User: Which surface does this minibinder cover on its target, a gamma-butyrobetaine hydroxylase-like N-terminal domain-containing protein from Hyphomicrobiales?

Target: MTDISAVESATGRHHAWPTELRLSADRRRLTVSFDDGHIFALDAEYLRVESPSAEVQGHSPSERKFVGGKKDVQLIGIDRVGHYAVRLTFDDMHSSGIYSWDYLYELGRDHDATWTRYLDGLAAAGASRERPGR

Starting binder: GPIRYRRRVRPDGVPYVVVEAEMSDAAAREAVRALGESEYGPDPRLIPLPDGRWRVIVELPPEAVQ

A model of the two together, with the target as the first chain:
């Protein structure tokens, strides 16, 4: 066994591993349970607008796009990518985001701050959470 | 993997069946898609296995399981 505990102590990293992913019947909420006891309910909209894909995140933090119109998006696909991540597919056909277990944890842990930053960015861009024509 | 069925009763006395199986990523994707179209539309639970497969768990009313 690789000495994971010693590495984690030396680097300060936490290896919280998912024990379960639960997708709501309406496909608008993904609940991720971690082996440290945390349970995070992540809205599909939140996952979509915080997609780690280059389309959303850009080349640097200042290039990050604040994508609007995703209030009603549904999560329609979850596929394994290696041992540490999933690809999430949304009904707007966005499927380029690969969400590591660590990233899902960070999204859950930092939800309030991250969501506030998104809403501020959306407002500054003159965009709305609502789809056009609705 | 083999499909397993377990009868359970909720705290309010309502019976249900736990249906679970281990399956490939592709099979799990199809299972999740099909469940989203089901009249009984349960919330699928997905446990990632070390070998890259999923354990898929759903709770269904007894009438949904022959």
């Amino acid at each position: 066994m690789t000495d994971i505990s010693a590495v984690e102590s030396a680097t300060g990293r936490h290896h919280a591993w998912p024990t379960e992913l639960r997708l709501s019947a309406d496909r608008r909420r993904l609940t991720v349970s971690f082996d440290d006891g945390h349970i995070f309910a992540l809205d599909a909209e939140y996952l979509r607008v915080e997609s780690p894909s280059a389309e959303v995140q850009g080349h640097s933090p200042s290039e990050r796009k604040f994508v609007g119109g995703k209030k009603d998006v549904q999560l329609i696909g979850i596929d394994r990518v290696g041992h540490y991540a999933v690809r999430l597919t949304f009904d707007d056909m966005h499927s380029s985001g690969i969400y590591s277990w660590d990233y899902l944890y960070e999204l859950g842990r930092d939800h309030d701050a991250t969501w506030t930053r998104y809403l501020d960015g959306l407002a500054a861009a003159g965009a709305s959470r609502e789809r056009p024509g609705r | 993997g083999p499909i397993r069925y377990r009868r359970r009763v909720r705290p309010d006395g309502v019976p249900y069946v736990v249906v679970e199986a281990e399956m490939s990523d592709a099979a799990a994707r199809e299972a999740v898609r099909a469940l989203g179209e089901s009249e009984y539309g349960p919330d699928p639970r997905l446990i990632p296995l070390p070998d890259g497969r999923w354990r898929v768990i759903v709770e269904l009313p007894p009438e949904a399981v022959q």

Expert: It covers mostly strands, around target residues 18–27 and 76–89. The binder's third strand pairs with the backbone of target Leu21 and Leu23, its first helix lies against target Asp79 and Arg80, and its Trp54 rests on target Leu21, Ile78, Arg80 and Val86. All structures and outcomes here are computed predictions, untested by experiment.

User: Taking this binder as the reference, what does P48Y do?

Expert: Binder Pro48 sits against target Pro18 and Trp101. The variant comes out far behind in the prediction. It has no reliable pose, but tyrosine may be too bulky here.

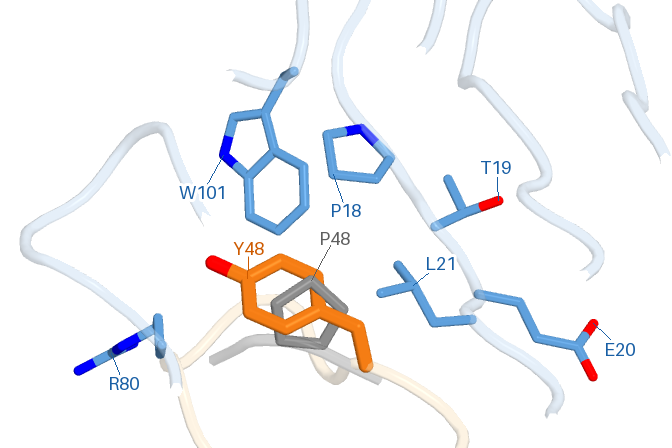
P48Y, with the old side chain gray, the new one orange, and target residues including Pro18 and Trp101 blue. Each close-up shows one of several predicted models, with close polar atoms joined by dashes; the text counts only contacts that most of the models share.

User: What about L46K?

Expert: Binder Leu46 meets target Leu21 through backbone pairing and packing. Lysine is predicted to impair binding. Placement becomes uncertain, perhaps because a charge suits this nonpolar patch poorly.

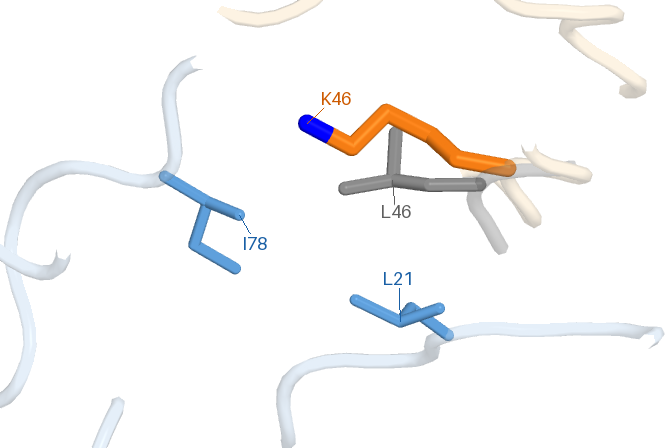
L46K beside target Leu21 and Ile78.

User: And R45M with L49F?

Expert: Binder Arg45 forms a salt bridge with target Glu20 and touches target Arg22, while binder Leu49's backbone hydrogen-bonds to target Arg80. This is a far poorer predicted binder. No dependable pose emerges; losing the salt bridge could matter, but neither mutation is tested alone.

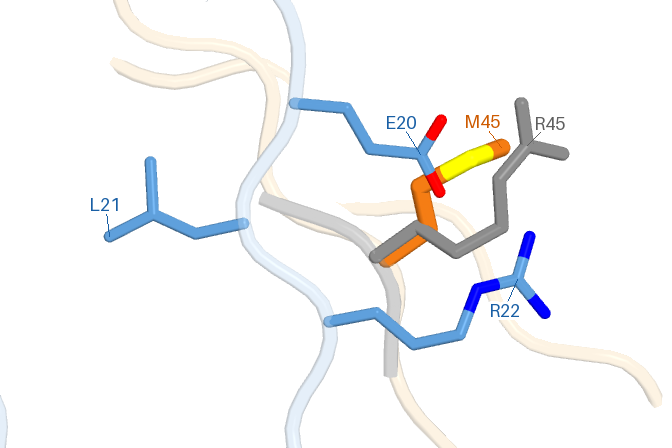
R45M near target Glu20, Leu21 and Arg22.

User: How does L35E fare?

Expert: Binder Leu35, in the first helix, only grazes target Arg27. Glutamate comes out behind in the prediction. The pose is uncertain, and so faint a contact does not explain the result.

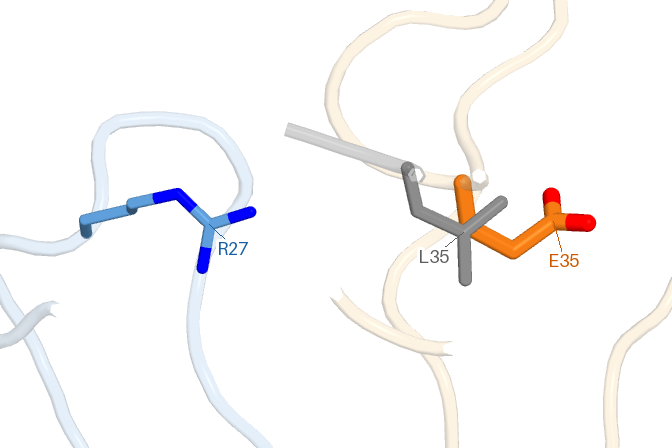
L35E beside target Arg27.

User: What happens with D25Y and I47V?

Expert: Binder Asp25 lies against target Asp79 and Arg80, hydrogen-bonding to the latter's backbone; binder Ile47 brushes target Thr19. The pair is predicted to impair binding greatly. There is no trustworthy pose, and either mutation could be responsible.

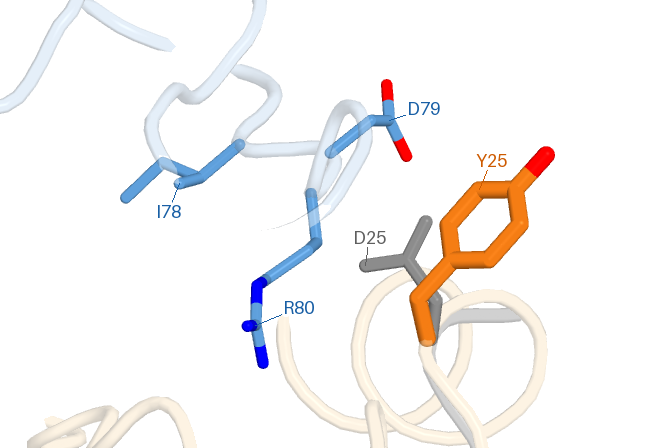
D25Y near target Ile78, Asp79 and Arg80.

User: And D25E with G52D?

Expert: Binder Asp25 sits near the like-charged target Asp79, and binder Gly52 hardly reaches target Arg80. This variant falls far behind in the prediction. It cannot be placed reliably. Glutamate may preserve the repulsion, or replacing glycine may strain the backbone.

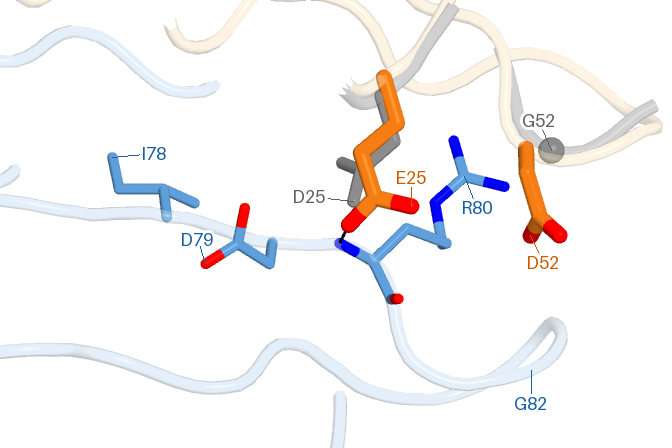
D25E and G52D with target Ile78, Asp79, Arg80 and Gly82.

User: What does L49A do?

Expert: Binder Leu49 hydrogen-bonds to target Arg80 through its backbone. Alanine gives a much poorer predicted binder. No convincing pose remains. Alanine could make the same bond, so the contacts leave this unexplained.

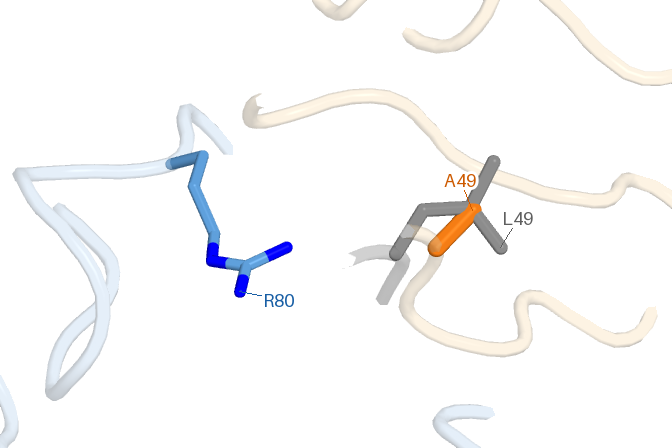
L49A beside target Arg80.

User: What about D25N?

Expert: Binder Asp25 bonds to the backbone of target Arg80 while sitting beside the acidic target Asp79. Asparagine is predicted to improve binding, and this variant becomes the reference. Asn25 keeps the packing and hydrogen bond, probably while relieving charge repulsion. Binder Leu46 also gains contact with target Ile78, and binder Pro48 with target Arg80.

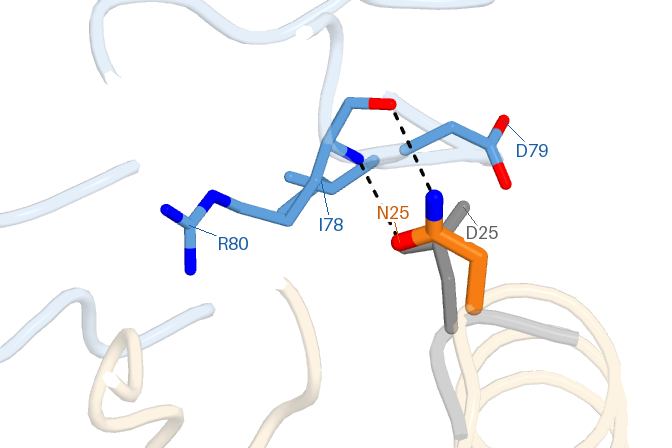
D25N near target Ile78, Asp79 and Arg80.

User: How does V32W fare?

Expert: The backbone of binder Val32, in the first helix, hydrogen-bonds to target Arg27. The variant comes out far behind in the prediction. Tryptophan lies on target Leu23 and Ile78, but that bond disappears, and binder Pro44 stops packing against target Leu23 and Arg27. The large ring may wedge the surfaces apart.

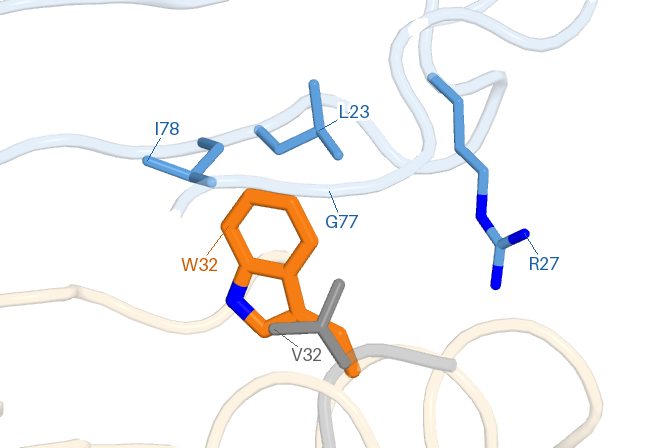
V32W among target Leu23, Arg27, Gly77 and Ile78.

User: And G41Q?

Expert: Binder Gly41, in a loop, just brushes target Ala25. Glutamine makes a far better predicted binder and joins Asn25 in the reference. It too only grazes that alanine, so contacts do not explain the gain. A less flexible loop is one possibility.

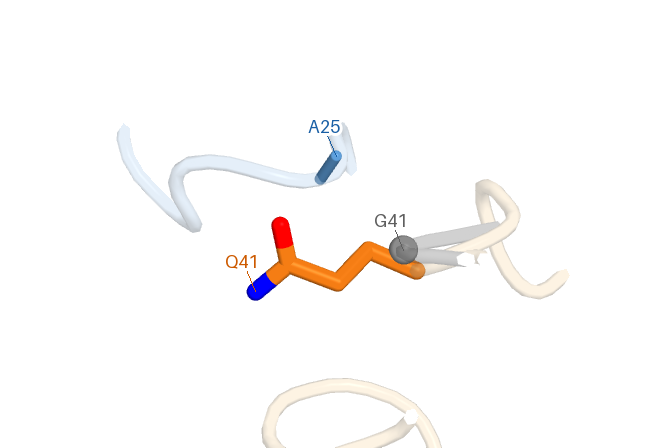
G41Q beside target Ala25.

User: What happens with Q41V and P44V?

Expert: Binder Gln41 scarcely meets target Ala25; binder Pro44 pairs with target Leu23's backbone and leans on target Leu23 and Arg27. The variant comes out ahead in the prediction, and both valines enter the reference.

Val41 now rests on target Ala25, while Val44 keeps only the backbone pairing. Binder Pro42 gains a backbone hydrogen bond to target Arg27. On the other hand, binder Pro48 leaves target Trp101, and binder Arg29 and Arg45 approach the like charges of target Arg87 and Arg22. A better-seated loop may outweigh these costs, though neither mutation can be credited alone.

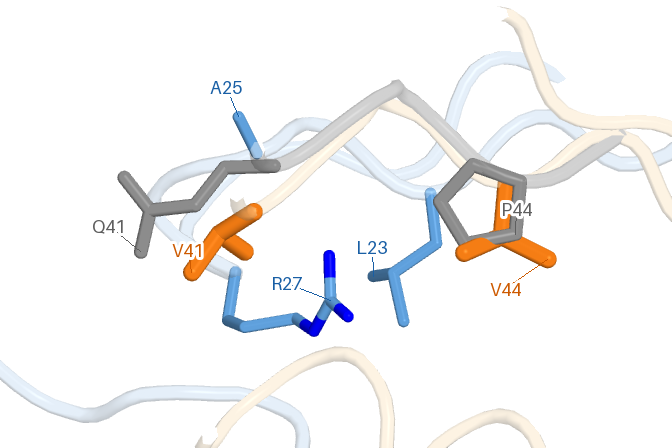
P44V and Q41V with target Leu23, Ala25 and Arg27.

User: What about R45K with P48Q?

Expert: Binder Arg45 touches target Glu20 and Arg22, forming a salt bridge with the former; binder Pro48 touches target Pro18 and Arg80. Together the mutations are predicted to impair binding severely. Lys45 touches target Glu20 without the bridge, and Gln48 trades target Pro18 for Trp101. Binder Leu46 and Ile47 lose their packing against target Leu21 and Glu20, suggesting a shifted strand that either mutation might cause.

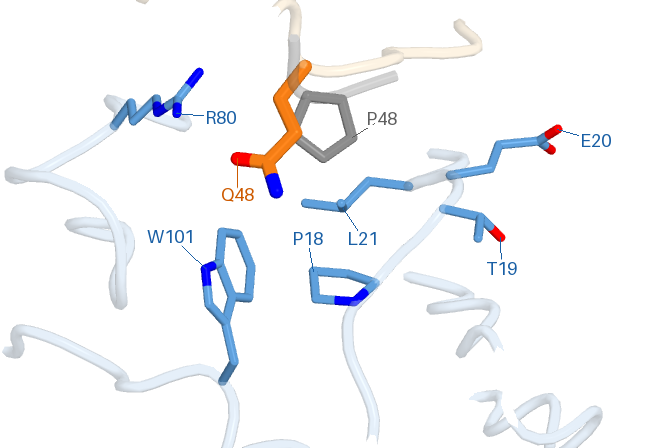
P48Q with target residues including Pro18, Arg80 and Trp101.

User: How does L46I fare?

Expert: Binder Leu46 pairs with target Leu21's backbone and nestles against target Leu21 and Ile78. Isoleucine gives a poorer predicted binder. The pairing survives, but both this side chain and binder Trp54 lose their packing against those two residues. Branching nearer the backbone probably disturbs the nonpolar cluster.

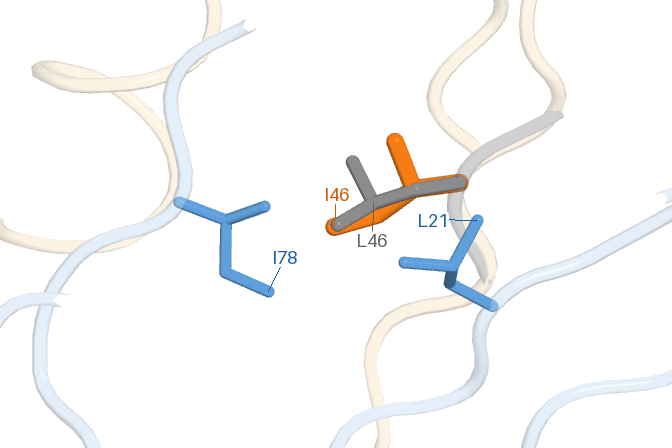
L46I beside target Leu21 and Ile78.

User: And R45Y?

Expert: Binder Arg45 bridges to target Glu20 but lies near the positive target Arg22. Tyrosine comes out about level in the prediction, so the reference keeps arginine. Tyr45 touches both residues, while binder Leu46 and Ile47 lose packing against target Leu21 and Glu20. Relief from repulsion may offset the lost bridge and packing.

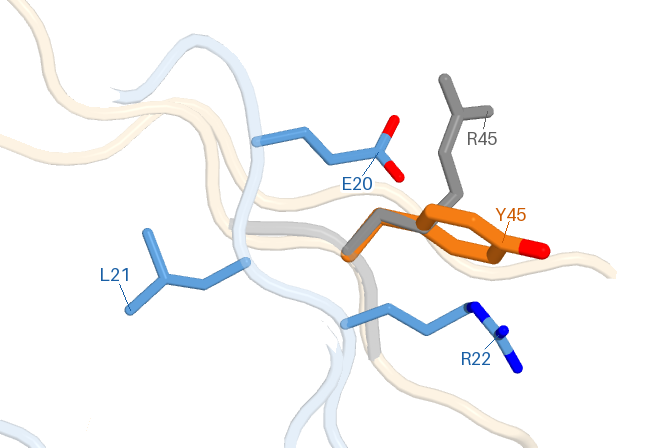
R45Y near target Glu20, Leu21 and Arg22.

User: What does I47Q do?

Expert: Binder Ile47 now rests against target Glu20. Predicted binding is essentially unchanged, and isoleucine stays. Glutamine keeps the contact and adds a hydrogen bond to that glutamate, which may merely replace bonds to water.

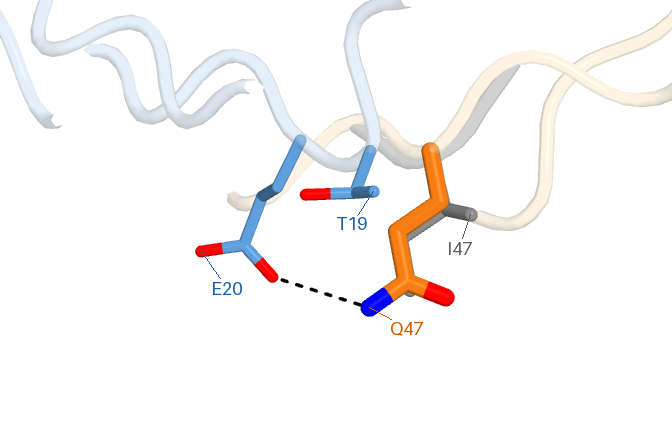
I47Q beside target Thr19 and Glu20.

User: What about N25W?

Expert: Binder Asn25 touches target Asp79 and Arg80 and bonds to the latter's backbone. Tryptophan comes out behind in the prediction. It spreads over target Leu23 and Ile76 through Asp79, hydrogen-bonding to the Ile76 backbone, and binder Trp54 gains a bond to target Ile78's backbone. However, binder Arg29 loses its salt bridge with target Asp79. The ring seems to gain its contacts by displacing more useful ones.

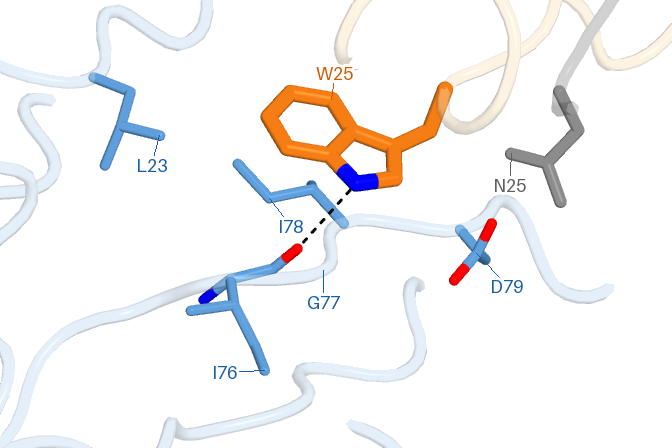
N25W, with the old binder laid onto the new pose, near target Leu23 and Ile76 through Asp79.

User: Which design is best overall?

Expert: The one carrying D25N, G41V and P44V is a far better predicted binder than the start, with a confidently modelled interface.

Its sequence: GPIRYRRRVRPDGVPYVVVEAEMSNAAAREAVRALGESEYVPDVRLIPLPDGRWRVIVELPPEAVQ

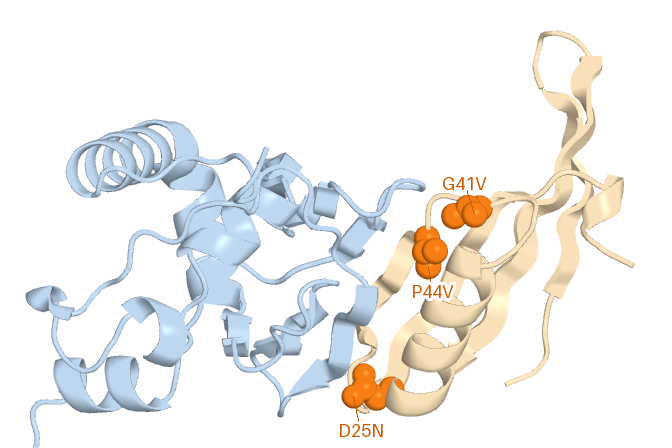
The whole final complex, with the target pale blue, the binder pale orange, and side chains that differ from the start as orange spheres.

User: So what does this target want from a binder?

Expert: The predictions favor a strand whose positions 44 and 46 pair with the backbone of target Leu23 and Leu21, with binder Leu46 and Trp54 covering the nonpolar patch at target Leu21 and Ile78. In the helix, they favor neutral asparagine at 25 beside target Asp79, with binder Arg29 supplying a salt bridge. In the loop, glutamine at 41 beats glycine, and valines at 41 and 44 together do better still.

Binder position 45 accepts arginine or tyrosine, and 47 isoleucine or glutamine. The predictions favor keeping binder Val32, Leu35, Pro48 and Leu49, and avoiding an acid at 25, lysine or isoleucine at 46, and large aromatic rings at 25, 32 or 48, even where they add contacts.